A surface made largely of aliphatic side chains poses a problem of fit. Burying it is favorable, but nonpolar contacts have little directionality, so a binder must find its register through shape and through whatever polar groups lie nearby. The site studied here, on a cyclic nucleotide-binding domain-containing protein from the Chryseobacterium group, was of this kind: mostly helical, rich in leucine and interspersed with polar residues. All structures and binding outcomes below were computational predictions, with no experiments behind them.

The target sequence was: MLEQFAHFSDVEIQFFNKNICKKYVDKSEILSKEGEVSKSIFFIVKGSFYQSYHNAREEEIITDLHLENEWAFNLESLVSQKPAKATLKAFERSEVMELTLDSLHTLINISNKFLQFNKLLISNPKLRFYDENMNPAEQYNYILKTRPQLIQTFPLSMIASYLKMRPETLSRIRANVSF

The starting design, a 74-residue minibinder, was: GKSKPQEMFEEFEKLIKEGKKENSVLGPFFFLSYFKIQYELSLKDEELGKEYKKYYEKAKKEYDEFLEEYKKRQ

The binder presented mainly its second helix. V25, L26, F29 and F30 lay against a nonpolar target surface that included L75, V79, L101 and L121, while S33, Y34 and I37 gathered around target H105. From the third helix, Y63 and L67 reached target V79. Each mutant was made from the running best, initially this design, and compared with it.

Under K71L, the predicted affinity of the binder moved upward. The lysine, in the third helix, had placed its positive charge close to target K82, whereas leucine rested against target E76. Relief of that repulsion was a plausible reason for the gain, which came even though binder E18 lost its salt bridge to target K119. This mutant became the running best.

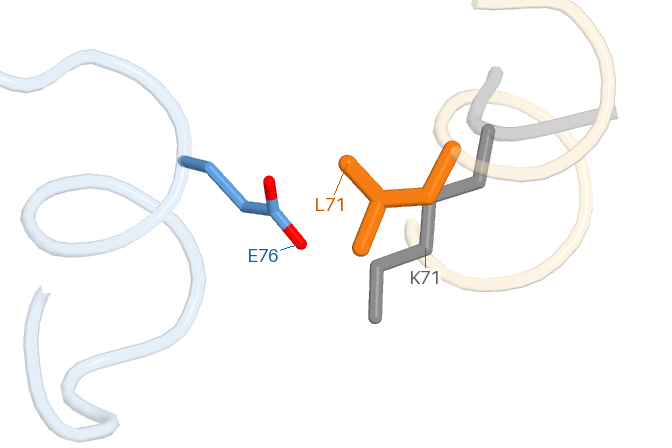
K71L beside target E76, with the old side chain in gray, the new one in orange and the target residue in blue. Here and below, any dashes link polar atoms that lie close in one sampled model; a bond that most other predictions lack is treated as absent in the text.

For predicted binding, F29V/L67Y was very harmful. Binder F29 had covered target L78, V79 and L101, and binder L67 had touched target V79 and S80. The mutant could not be placed on the target with confidence, so its contacts were unknown. Valine may have been too short to replace the ring, but the bulkier tyrosine could also have interfered. Neither was kept.

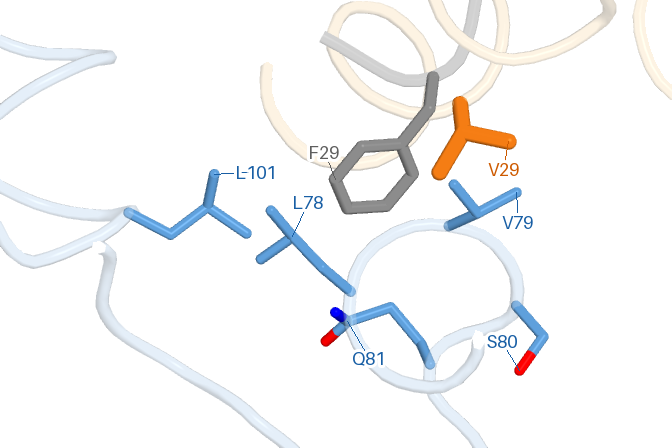
F29V with target L78, V79, S80, Q81 and L101.

The F31Y/I37K substitutions enhanced the modelled affinity. Both lay in the second helix. Tyrosine leaned on target L115 just as phenylalanine had, while lysine only grazed target H105, against which isoleucine had packed. These contacts did not explain the improvement, and neither substitution could be credited alone. Both were carried forward, joining K71L.

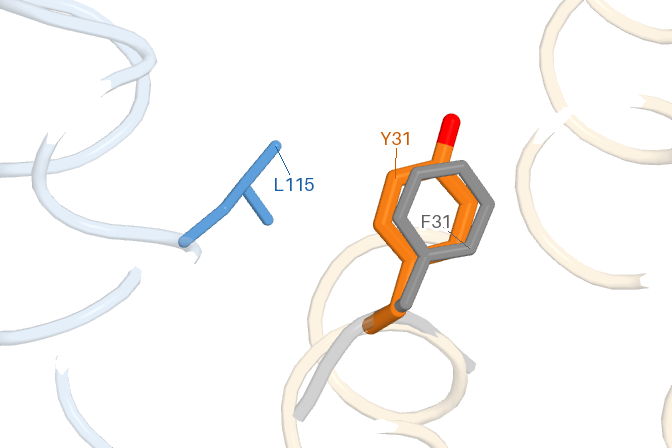
F31Y next to target L115.

When the binder took on F29L/Y34I, its engagement with the target was predicted to be severely impaired. F29 had spanned target L78, V79, Q81 and L101, but leucine reached only V79. Y34 had packed against target H105 and I108 and hydrogen-bonded to H105 and N109, whereas isoleucine merely rested on H105. The binder shifted, and its F30 came away from target N118 and L121. Both replacements were hydrophobic, suggesting that nonpolar character could not make up for the reach of the lost rings. The running best stood.

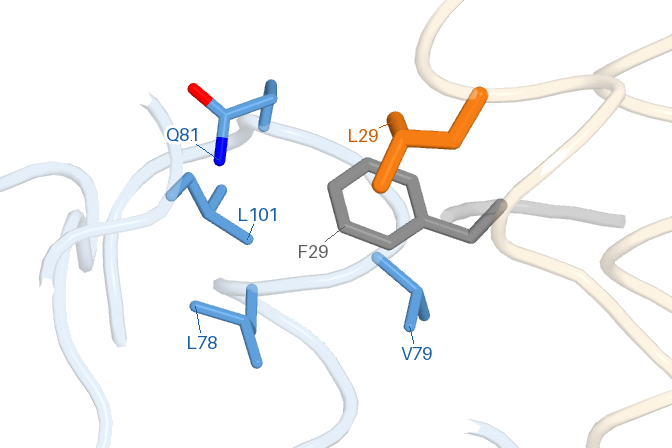
F29L among target L78, V79, Q81 and L101.

Against the target, the G27S/Y52F mutant was predicted to perform on par with the running best. Glycine in the second helix had scarcely met target N118, while serine hydrogen-bonded to that residue and to the backbone of target L115. Position 52, in the third helix, made no lasting target contact either way. New hydrogen bonds need not bring a net gain, since polar groups give up bonds to water to form them, and that may have applied here. The pair was not adopted.

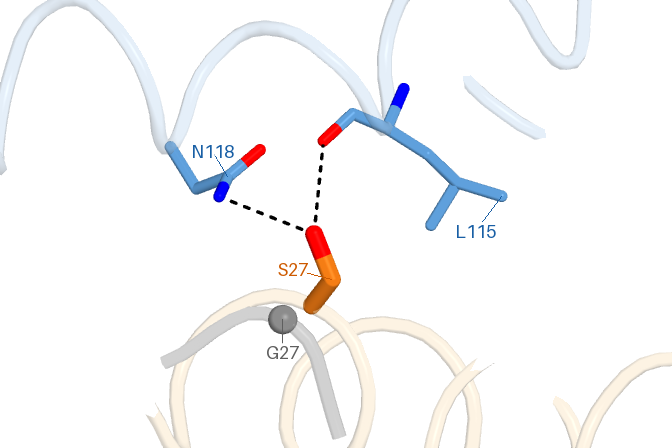
G27S with target L115 and N118.

Under K44D/D64N, the computed affinity did not move appreciably. These positions, in the second and third helices, had no steady partner on the target before or after, which probably explained why their charges mattered so little. Binder E18 regained its salt bridge with target K119, to no evident benefit, and the running best was unchanged.

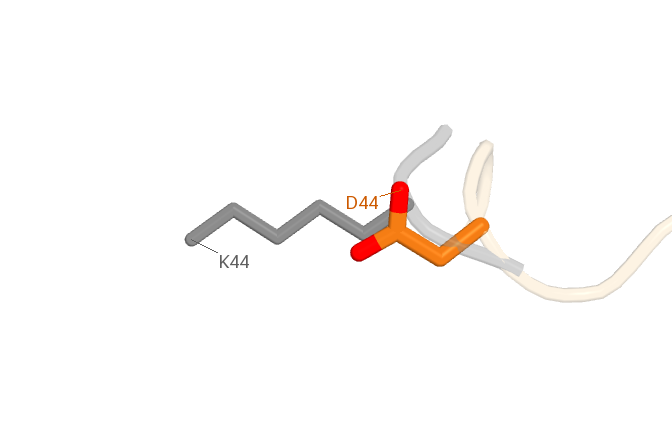
K44D, with no target residue near enough to be drawn.

For binding to the target, L26G/Y31V was predicted to be harmful. L26 had nestled against target L75 and L121, and Y31 against target L115. Their smaller replacements only brushed L121 and L115, respectively. The binder moved, separating its F30 from target L101 and its L67 from target V79, although its K37 gained a salt bridge to target D102. Lost packing was a likely cause, perhaps compounded by the poor helix-forming tendencies of glycine and valine. The mutant was set aside.

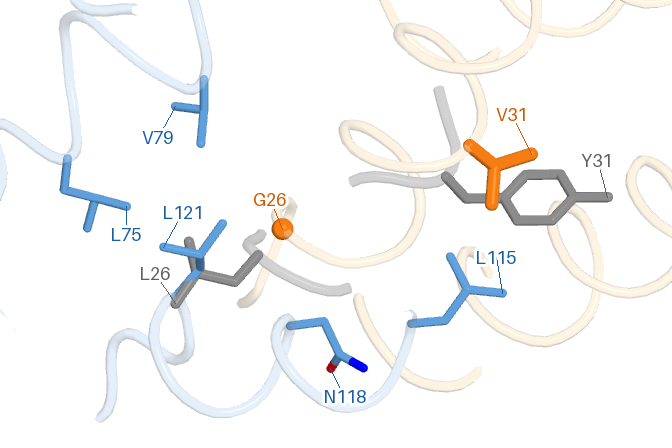
L26G/Y31V with target L75, V79, L115, N118 and L121.

The G27I/F30L substitutions reduced the expected affinity. Isoleucine packed against target N118, which glycine had hardly reached. Meanwhile, the ring of F30 had bridged target L101, L104, N118 and L121, and leucine retained only L104. As the pose changed, binder L26, Y31 and Y34 lost their packing against target L75, L115 and H105, respectively. Either the missing ring or the added bulk at position 27 could have unseated the helix, and neither substitution went forward.

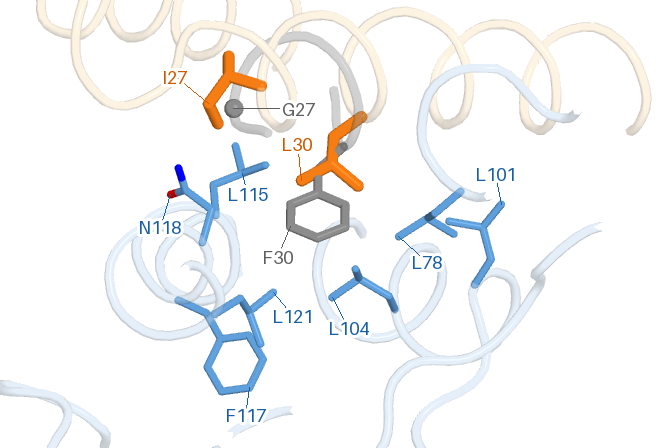
G27I/F30L with nearby target residues, including L101, L104, N118 and L121.

With V25W/F30V, the binder's modelled engagement was greatly impaired. Tryptophan kept valine's contact with target V79 and added target L75. At position 30, valine held on to target L104 and met I108 and H105, but gave up L101, N118 and L121. The binder again settled differently, with its L26 leaving target L75. Both mutants that shrank F30 had thus shifted and fared worse, pointing to a need for that ring, though each carried another substitution. The running best stayed in place.

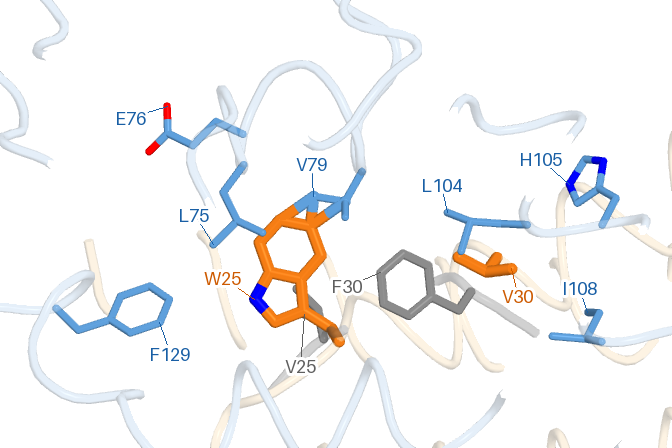
V25W/F30V with target residues including L75, V79, L104, H105 and I108.

The S24T/K37H mutant performed better than the running best in the predictions. Position 24, in the loop before the second helix, had no persistent target contact as serine or threonine. Histidine at 37 packed against target H105, which lysine had only skimmed, and the neighboring binder residue Q38 gained a hydrogen bond to target N109. A closer fit along this polar stretch may have helped, although an effect of threonine on the loop could not be excluded. Both substitutions entered the running best.

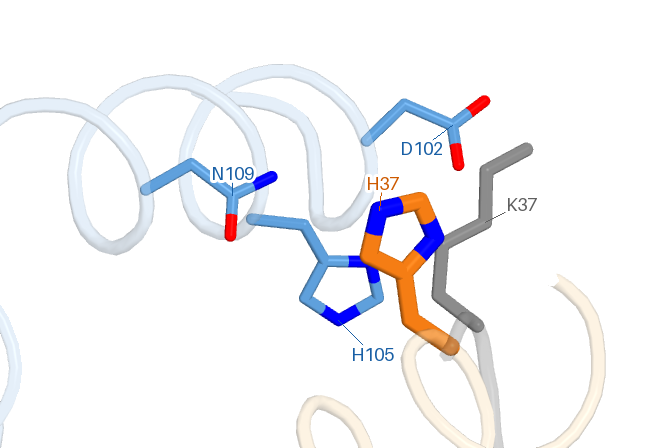
K37H beside target D102, H105 and N109.

Under S33E/L71K, predicted affinity moved downward. Serine had engaged target H105 through both side-chain and backbone hydrogen bonding; glutamate still bonded to H105, but the backbone interaction was gone. Next door, binder Y34 lost its packing on H105 and its hydrogen bond to target N109. At position 71, leucine's now faint contact with target E76 gave way to lysine's faint contact with target S80. Glutamate may have crowded its neighbors, but L71K also reversed an earlier gain, so the cause remained ambiguous. Both were dropped.

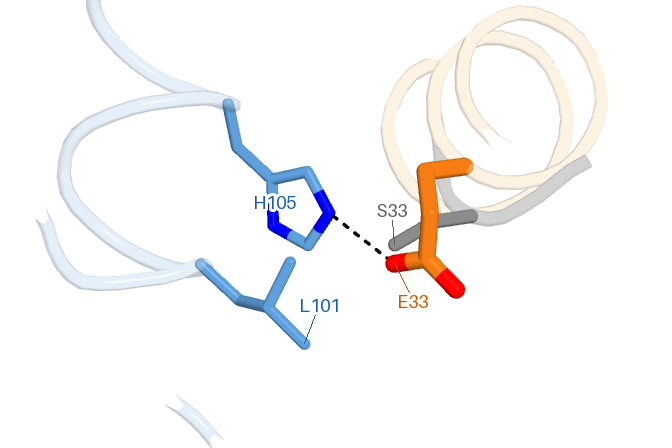
S33E with target L101 and H105.

For computed binding, F29E was very harmful. Phenylalanine had lain across target L78, V79 and L101, and with glutamate no reliable bound arrangement emerged. Because this substitution came alone, it tied the loss directly to position 29. A carboxylate is costly to strip of water, and these aliphatic residues presumably offered nothing in return. The running best kept F29.

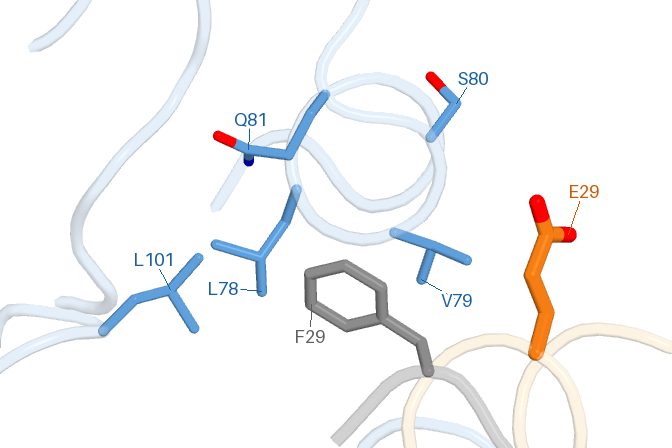
F29E with target L78, V79, S80, Q81 and L101.

The L26E/Y34H substitutions sharply reduced predicted affinity. Leucine had contacted target F73, L75 and L121. Glutamate left F73 and L75, lying instead along target N118, L121 and I122 and forming a salt bridge with K126. Histidine at 34 kept tyrosine's contact with target I108 but lost H105 and N109, and binder F30 parted from target L101. The new ion pair apparently could not repay the lost packing and hydrogen bonding, and the mutant was not retained.

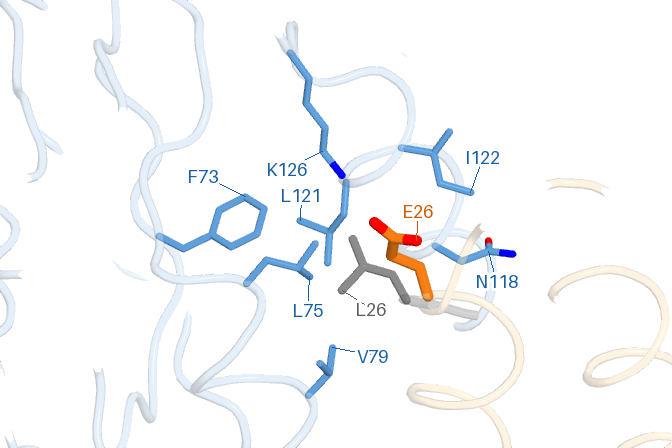
L26E with target residues including F73, L75, L121, I122 and K126.

When the binder took on L26M/F29W, its expected engagement was badly impaired. Methionine stayed on target L75 and L121, trading F73 for I122. Tryptophan preserved the contacts with target L78, V79 and L101 and even hydrogen-bonded to the L78 backbone. Elsewhere, however, binder F30 lost target L101, and binder Y34 no longer packed on target H105. Substitutions that looked conservative locally may therefore have spoiled the fit of other side chains. Neither was carried forward.

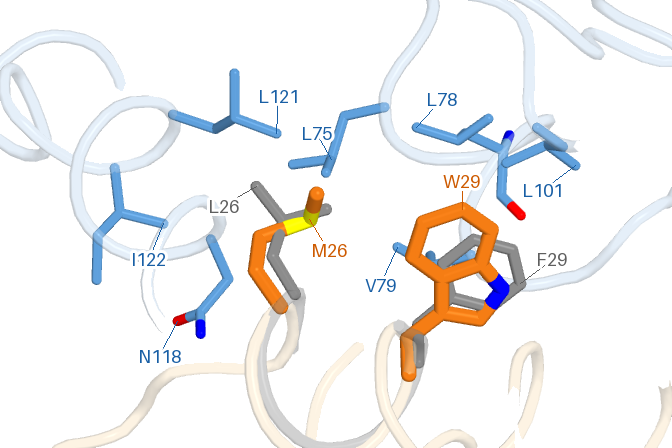
L26M/F29W with target L75, L78, V79, L101, N118, L121 and I122.

Against the target, the F29W/S33H mutant was predicted to perform far worse than the running best. Tryptophan added target L104 to phenylalanine's partners. Histidine exchanged serine's hydrogen bonding with target H105 for packing on H105 and I108 and a bond to N109. The binder shifted, its F30 lost target L101, and its Y34 lost packing on target H105 and I108. Similar losses in both F29W mutants suggested that the larger ring displaced its neighbors, though it was never tested alone. This pair was also discarded.

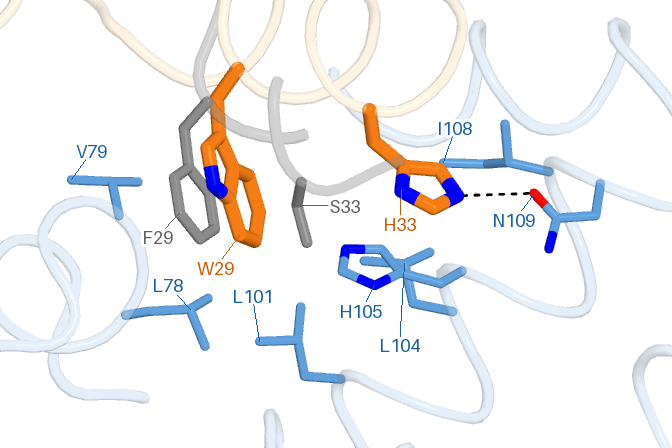
F29W/S33H with target L78, V79, L101, L104, H105, I108 and N109.

The best design overall was the one produced by S24T/K37H, which differed from the start by S24T/F31Y/I37H/K71L. Its predicted binding was far better than that of the starting design, and its interface was modelled with confidence.

Its sequence was: GKSKPQEMFEEFEKLIKEGKKENTVLGPFFYLSYFKHQYELSLKDEELGKEYKKYYEKAKKEYDEFLEEYLKRQ

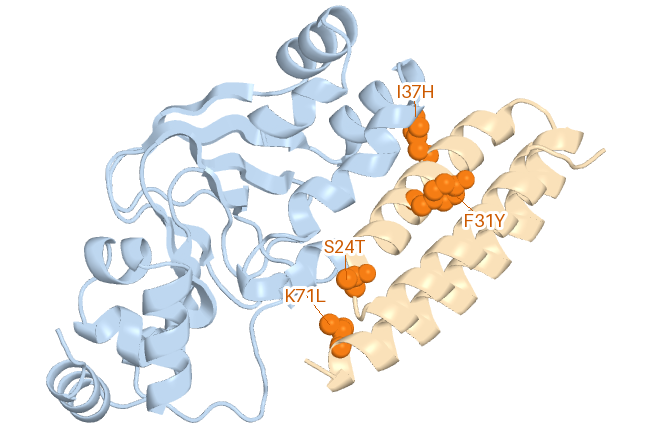
The whole final complex, with the target in pale blue, the binder in pale orange and side chains that differ from the start as orange spheres.

Taken together, the predictions favored a second helix with closely fitted nonpolar side chains: leucine at 26 against target F73, L75 and L121, phenylalanine at 29 over target L78, V79 and L101, and phenylalanine at 30 among target L101, L104, N118 and L121. Around target H105 and N109, they favored a small hydrogen-bonding serine at 33, tyrosine at 34 and histidine at 37, supported by binder Q38. The preferred design also placed an aromatic residue at 31 on target L115, held target V79 with binder V25, Y63 and L67, and carried uncharged leucine at 71.

Most substitutions came in pairs, so the firmest warnings were against glutamate at 29 and lysine at 71. The predictions also disfavored mutants that shrank the rings at 29, 30 or 34, replaced the leucine at 26, or enlarged positions 29 or 33, even when they brought a new hydrogen bond or salt bridge.